The target is a DUF2384 domain-containing protein from Shewanella.

Target sequence: MTTSHNKRNQLDIAIDPFLSQNEKDYLVPLLLAWSGGAEAALSWFKSEPLPAYGNLTPQQLCESGKAESFVEYVKGLELGGFA

Starting minibinder sequence: SERRRLKRKLRRFAMEVSGIVYRFVEGGISAEEAIREADEVARRARRELSPEDARPLLEVLEALKEALRSRNPYAAQRASLMARMVPYRVKEDQ

Modelled complex:
Amino acid sequence: MTTSHNKRNQLDIAIDPFLSQNEKDYLVPLLLAWSGGAEAALSWFKSEPLPAYGNLTPQQLCESGKAESFVEYVKGLELGGFA
Amino acid sequence: SERRRLKRKLRRFAMEVSGIVYRFVEGGISAEEAIREADEVARRARRELSPEDARPLLEVLEALKEALRSRNPYAAQRASLMARMVPYRVKEDQ
């Protein structure tokens, strides 16, 4: 039993159509940590306009076929922040 | 409602943080000036919000200042994103 049925799965479920399991394993914990919880992360994912991407929300960016760009955006902030 | 007002206040502060980071990354202000602006945001947040409500934003502002001291634009942008996430911690009842 490695899977939880709690609120972390809300973000996981919303992102699942766009990302591989390996990408989700990287992204979901980071977004939960940065947002403080699955409900906040999901609300952010669905609602926050990203100015760098024409004010598309993360969900809209993923739906437009640019989920890889979203992954690279998060990776850049996480990895570059430790440089 | 009070929760809606709180969310609007937090969003306003997050936008101020985003503006500081944008100008720093684009070279419009120095790291030292950006730190002073971040401290001013923190001071106003403490005056306008309860300690509990301010805490997530204040933690982000400390991370931002650390990024600014090291002149790391990616860490500063990460702090900006974290600030923008803070208002979403406030639940609005339907």
């Amino acid at each position: 039993m490695t899977t939880s049925h709690n609120k972390r799965n809300q973000l996981d479920i919303a992102i699942d159509p766009f990302l591989s399991q390996n990408e989700k394993d990287y992204l979901v914990p980071l977004l939960l940590a940065w947002s403080g919880g699955a409900e906040a992360a999901l609300s952010w994912f669905k609602s926050e306009p990203l100015p760098a991407y024409g004010n598309l929300t993360p969900q809209q960016l993923c739906e437009s076929g640019k989920a890889e760009s979203f992954v690279e955006y998060v990776k850049g902030l996480e990895l570059g922040g430790f440089a | 409602s009070e929760r809606r007002r709180l969310k609007r206040k937090l969003r306003r502060f997050a936008m101020e943080v985003s503006g500081i980071v944008y100008r720093f990354v684009e070279g419009g202000i120095s790291a030292e000036e950006a730190i002073r602006e971040a401290d001013e945001v923190a001071r106003r947040a403490r005056r306008e919000l309860s300690p509990e409500d301010a805490r997530p934003l204040l933690e982000v502002l400390e991370a931002l200042k650390e990024a600014l001291r090291s002149r790391n634009p990616y860490a500063a942008q990460r702090a900006s994103l974290m600030a923008r996430m803070v208002p979403y911690r406030v639940k609005e009842d339907q």

All structures and binding outcomes here are computed predictions, not measurements.

The first design puts alanine in place of the binder's Gly19, a first-helix residue with no steady target contact. The replacement is predicted to be neutral, and the starting sequence remains the parent. Ala19 also stays clear of the target, although the binder's Asn72 gains contact with target Gly81. Alanine generally suits helices better than glycine, but no benefit shows here.

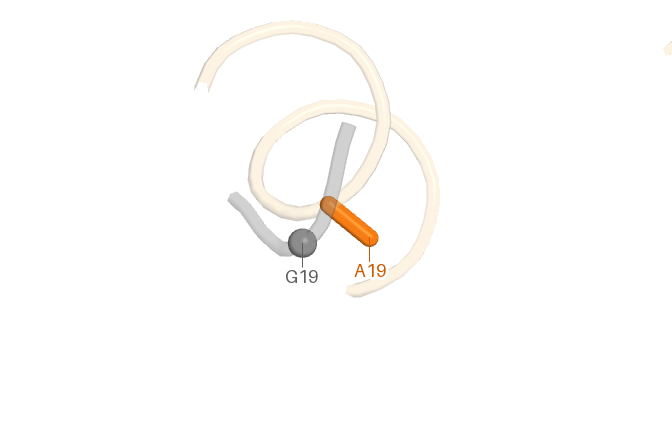
Alanine in place of Gly19, with the old residue gray and the new one orange; target residues, blue in these close-ups, are too distant to be drawn. Throughout, dashed lines are the polar contacts of just the one model drawn; the text follows the consensus of the predictions, so the two can differ.

The next design has threonine in place of Asn72, valine in place of Ala75 and methionine in place of Lys91. Asn72, in a loop, hydrogen-bonds to the backbone of target Gly80, Ala75 grazes target Gly81, and Lys91 forms a salt bridge with target Glu39. The calculation strongly disfavors the combination and finds no reliable binding arrangement. Losing polar links at both ends of the binder's fourth helix may be responsible, though the replacements cannot be judged separately.

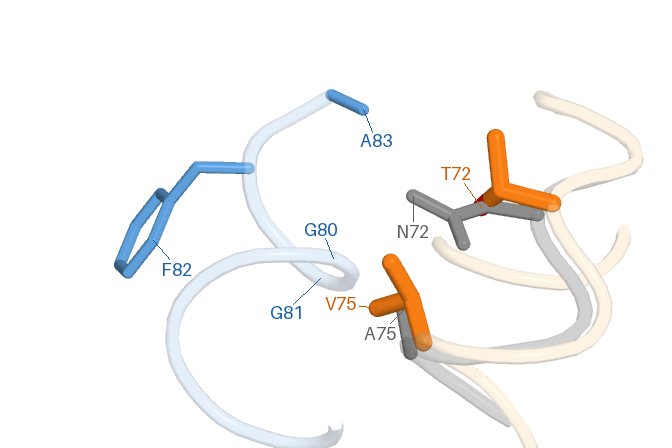
Threonine in place of Asn72 and valine in place of Ala75, laid onto the parent's pose beside target residues Gly80 to Ala83.

Within that fourth helix, asparagine goes in place of Tyr74, leucine in place of Arg78 and phenylalanine in place of Tyr88. Tyr74 rests on target Gly80, and Arg78 on target Trp34 and Leu77. Tyr88 lies against the target's Ala40, Ser43, Trp44, Ser47 and Glu48, hydrogen-bonding to the last. This design is predicted to impair binding severely, and its placement is uncertain. Phenylalanine lacks the hydrogen-bonding hydroxyl, but the shorter side chains at 74 and 78 could matter as much.

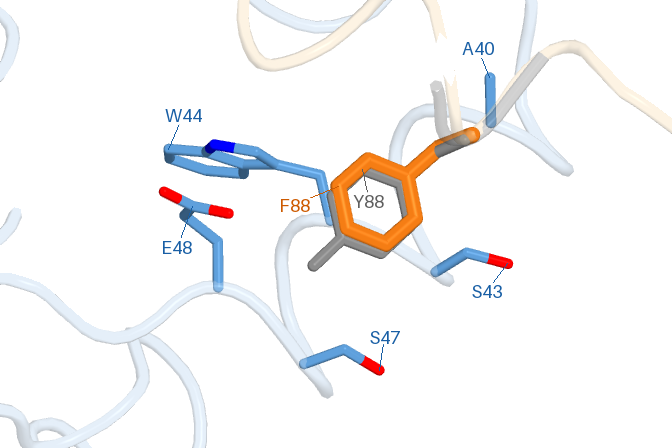
Phenylalanine in place of Tyr88, with target Ala40, Ser43, Trp44, Ser47 and Glu48.

Another design pairs asparagine in place of Tyr74 with methionine in place of Arg78 and glutamine in place of Arg89. The first two original residues cover the target's Gly80, Trp34 and Leu77, while Arg89 hydrogen-bonds to the backbone of target Ser35. These changes are expected to hurt greatly, and no credible complex emerges. Asn74 is shared with the preceding design, so losing the ring over Gly80 is a possible, unproven cause.

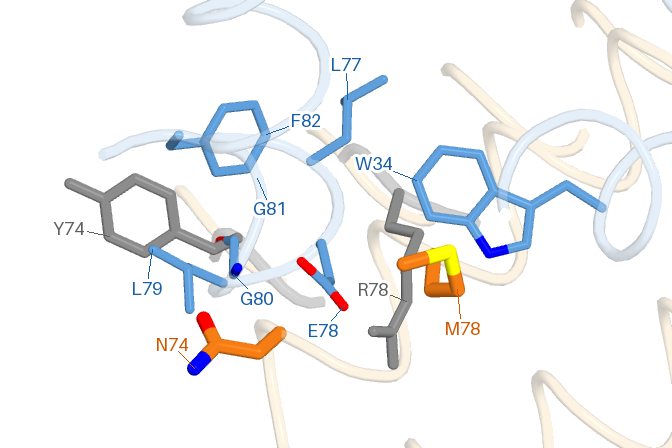
Methionine in place of Arg78 and asparagine in place of Tyr74, near target Trp34, Leu77 and Gly80.

Next come leucine in place of Phe13, alanine in place of Gly19 and glutamate in place of Gln77. The first-helix residues make no steady target contact, and the binder's Gln77 only brushes the target's Leu77. The set is predicted to be beneficial, and this design becomes the parent. Glu77 touches Leu77 just as lightly, so contacts do not explain the gain. Since Ala19 alone was neutral, Leu13 or Glu77 is the likelier contributor.

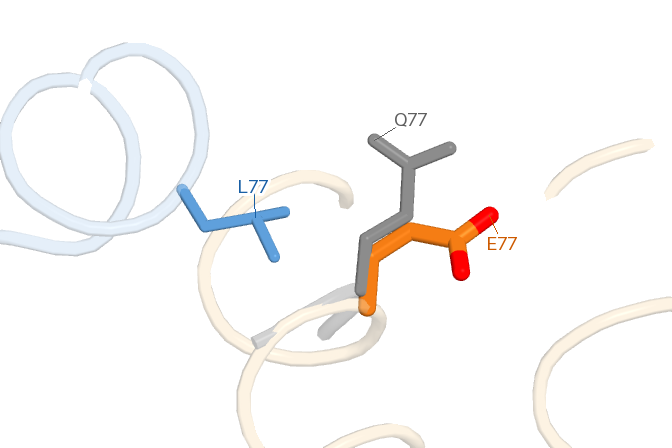
Glutamate in place of the binder's Gln77, beside target Leu77.

This parent receives threonine in place of Asn72, isoleucine in place of Leu81 and glutamate in place of Lys91. Here Asn72 hydrogen-bonds to the backbone of target Gly80 and Phe82, Leu81 nestles against target Trp34, Trp44, Tyr73 and Leu77, and Lys91 pairs with target Glu39. The design is predicted to be highly deleterious. Thr72 loses steady contact, Ile81 no longer reaches either tryptophan, and Glu91 brings a negative charge near Glu39. Together these probably outweigh a new hydrogen bond from the binder's Arg78 to the backbone of target Glu78.

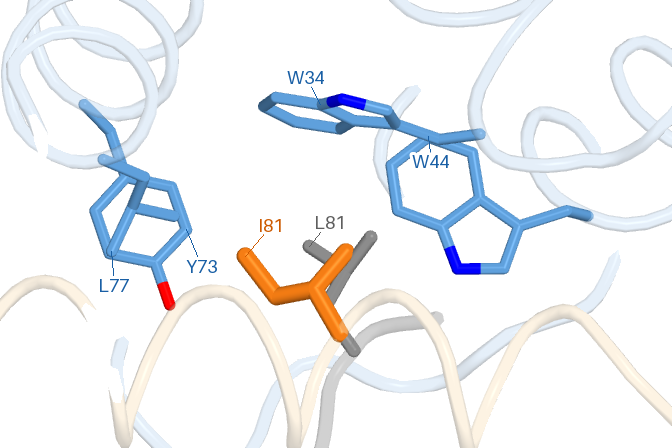
Isoleucine in place of Leu81, with target Trp34, Trp44, Tyr73 and Leu77.

The following design carries aspartate in place of Tyr74, leucine in place of Ala75 and serine in place of Met85. Tyr74 covers target Gly80, Ala75 skims target Gly80 and Gly81, and Met85 sits against target Trp34, Ser35 and Trp44. The calculation heavily disfavors this design and cannot place it with confidence. Small polar residues probably cannot replace the broad packing of tyrosine and methionine, and leucine may crowd the glycines.

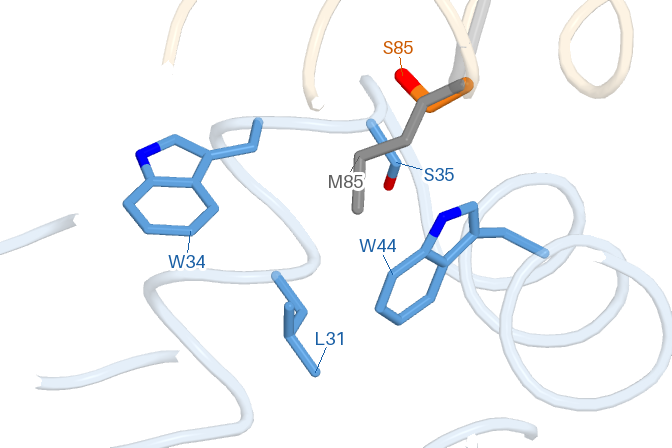
Serine in place of Met85, laid onto the parent's pose near target Leu31, Trp34, Ser35 and Trp44.

Glutamate in place of Arg8 and arginine in place of Met15 now accompany glutamine in place of Glu77. Of the original residues, only Glu77 meets the target, lightly, at Leu77. Binding is predicted to be badly impaired. Glu8 and Arg15 make no steady contact, and Gln77 keeps the same light touch. The contacts offer no explanation, though all three replacements alter the binder's charge distribution.

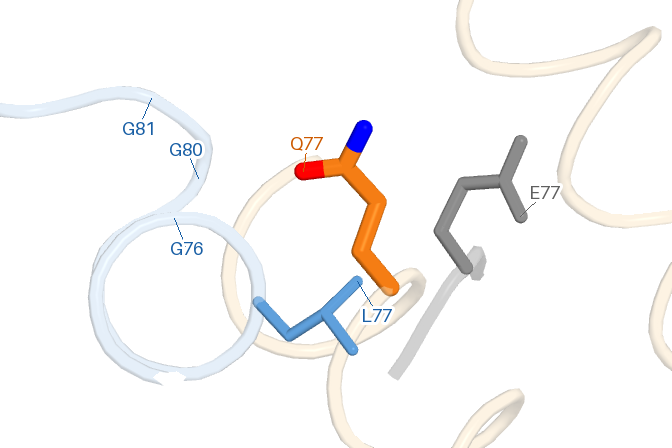
Glutamine in place of the binder's Glu77, with target Gly76, Leu77, Gly80 and Gly81.

A single replacement follows, arginine in place of Ser70, a third-helix residue without steady target contact. It is expected to help, and Arg70 is carried into the new parent. The arginine forms no lasting contact either. Any reason is therefore tentative, but it may stabilize its helix or favor longer-range attraction to the target's acidic groups.

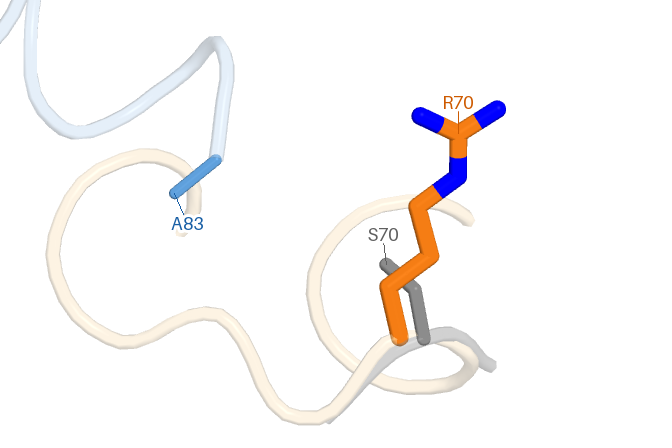
Arginine in place of Ser70, with target Ala83.

Glutamine in place of Glu77, which grazes target Leu77, is then tried alone. This replacement is predicted to be deleterious, so Glu77 stays. Glutamine makes the same slight contact and is nearly the same size, suggesting that the carboxylate itself matters. Glu77 thus probably contributed to the earlier gain when it arrived with Leu13 and Ala19.

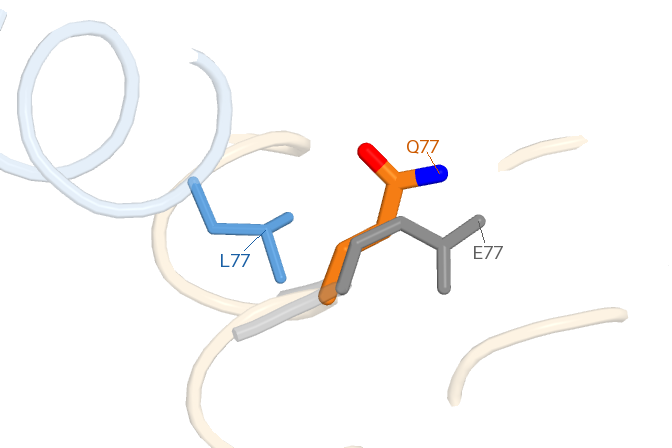
Glutamine in place of the binder's Glu77, next to target Leu77.

The next design has lysine in place of Ser18, valine in place of Ala45 and glutamate in place of Arg70. These lie in the first, second and third helices, and none steadily touches the target. The combination is expected to hurt considerably. Lys18 just reaches target Pro51, Val45 and Glu70 remain out of contact, and the binder's Lys91 stops packing against target Glu39. Reversing the charge at 70 may undo arginine's benefit, but the other replacements could also be responsible.

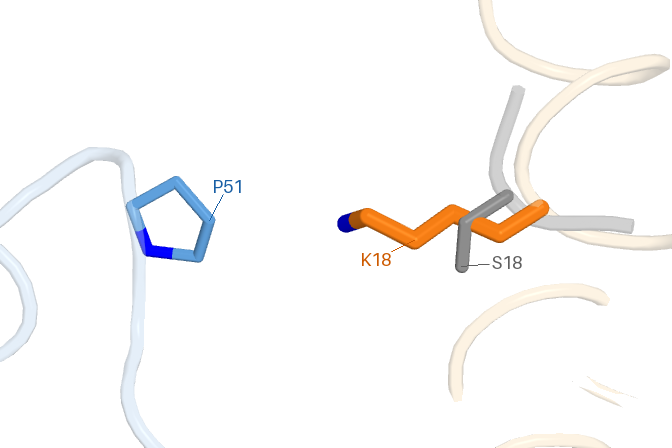
Lysine in place of Ser18, near target Pro51.

Histidine in place of Arg11 and arginine in place of Met15, both in the first helix, are combined with isoleucine in place of Leu49, in a loop. None of the old residues has steady target contact. The calculation favors this design, which becomes the parent. His11 brushes target Glu48, while Arg15 and Ile49 stay out of contact. The binder's Arg84 gains packing on target Pro51, whereas Leu81 loses target Trp44 and Tyr73, and Lys91 its packing on target Glu39. A small shift across the interface may underlie the gain, with no single replacement earning the credit. Arg15 also appeared in a strongly disfavored design, showing why a group's result cannot be assigned to each member.

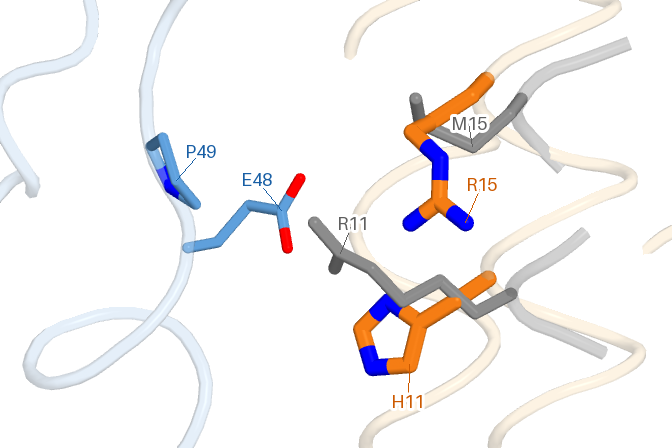
Histidine in place of Arg11 and arginine in place of Met15, with target Glu48 and Pro49.

Methionine then goes in place of Tyr88, whose ring still lies along the target's Ala40, Ser43, Trp44, Ser47 and Glu48, with a hydrogen bond to Glu48. The replacement is predicted to impair binding sharply, leaving no dependable model of the complex. Methionine is hydrophobic but offers neither a flat ring nor a hydroxyl, so nonpolar bulk alone seems insufficient.

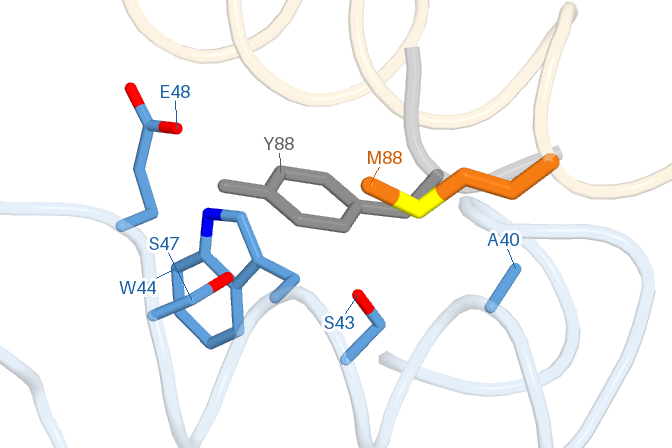
Methionine in place of Tyr88, among target Ala40, Ser43, Trp44, Ser47 and Glu48.

Another design puts serine in place of Tyr88, at the same target patch from Ala40 to Glu48. It is strongly disfavored by the calculation, and the binder's position is unresolved. Serine has a hydroxyl but is probably too short to fill the site or reach Glu48. The two single replacements suggest that tyrosine's size, shape and polar tip work together.

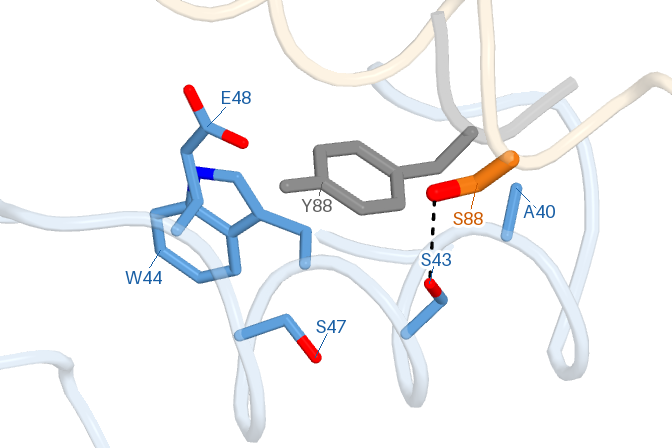
Serine in place of Tyr88, with target Ala40, Ser43, Trp44, Ser47 and Glu48.

Aspartate in place of Glu77 and tyrosine in place of Arg84 are next combined with methionine in place of Tyr88. In this parent, Glu77 hydrogen-bonds to target Tyr73 and packs against target Leu77. Arg84 lies against target Glu48 and Pro51, forming a salt bridge to Glu48 and a hydrogen bond to the backbone of target Pro49, while Tyr88 occupies its usual patch. The design is expected to hurt binding greatly and yields no trustworthy arrangement. Met88 was already very damaging alone, so little can be inferred about shortening the acid or removing the salt bridge.

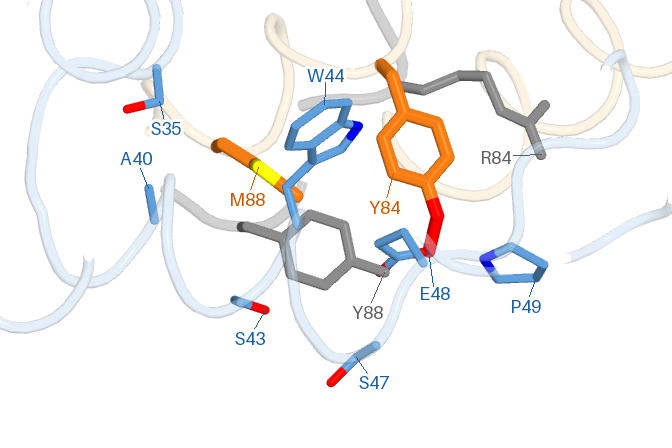
Methionine in place of Tyr88 and tyrosine in place of Arg84, near target Trp44, Ser47, Glu48 and Pro49.

A further design has aspartate in place of Asn72, tryptophan in place of Tyr88 and lysine in place of Arg89. The original residues hydrogen-bond to the target's Gly80 backbone, Glu48 and Ser35 backbone, respectively. The set is predicted to be severely deleterious, with no convincing bound structure. Aspartate lacks asparagine's hydrogen-bond donor, tryptophan may be too bulky, and lysine has less reach than arginine. Any of these could contribute.

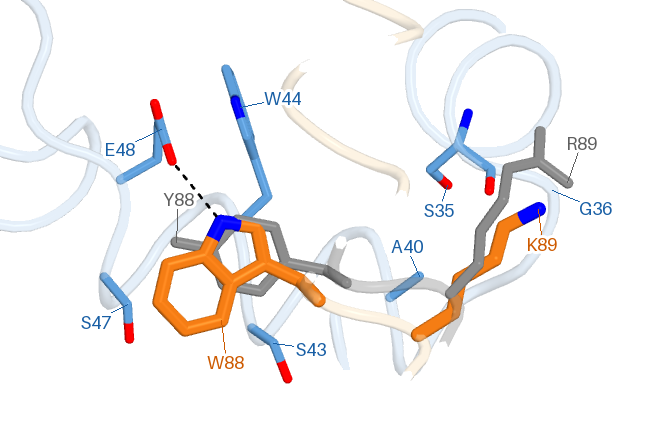
Tryptophan in place of Tyr88 and lysine in place of Arg89, with target Ser35, Ala40, Trp44 and Glu48.

The best design overall carries His11, Leu13, Arg15, Ala19, Ile49, Arg70 and Glu77. It is predicted to bind far better than the starting minibinder, with a confidently modelled interface.

Final sequence: SERRRLKRKLHRLAREVSAIVYRFVEGGISAEEAIREADEVARRARREISPEDARPLLEVLEALKEALRRRNPYAAERASLMARMVPYRVKEDQ

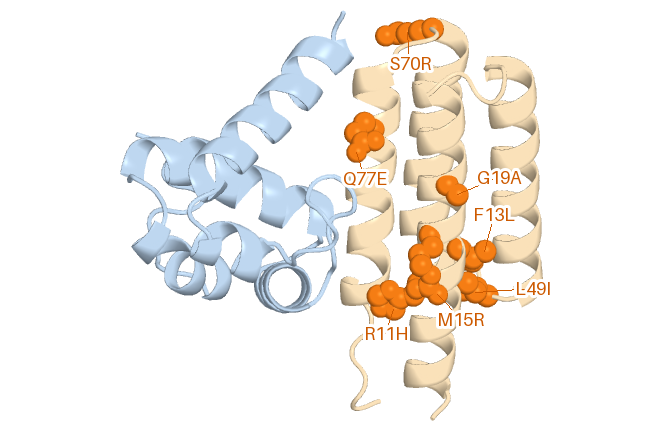
The final complex, with the target pale blue, the binder pale orange and side chains that differ from the start as orange spheres.

The predictions favor keeping the packing face of the binder's fourth helix intact. Tyrosine at 88 has the clearest support, combining a ring against target Trp44 and its neighbors with a hydrogen bond to target Glu48. Long side chains with nonpolar surface, the binder's Arg78, Leu81, Met82 and Met85, surround target Trp34, and the ring of Tyr74 covers target Gly80.

Polar residues secure the edges of the modelled interface. The binder's Asn72 and Arg89 hydrogen-bond to target backbone, Arg84 pairs with target Glu48, and Glu77 reaches target Tyr73. Single replacements favor glutamate over glutamine at 77 and arginine over serine at 70, whereas most other preferences rest on grouped changes.

The calculation argues against methionine or serine at 88 and, less specifically, against small polar residues at 74 or 85, larger residues at 75 and an acid at 91 facing target Glu39. Every predicted gain comes from replacing residues that had little or no target contact while preserving those that carry the interface.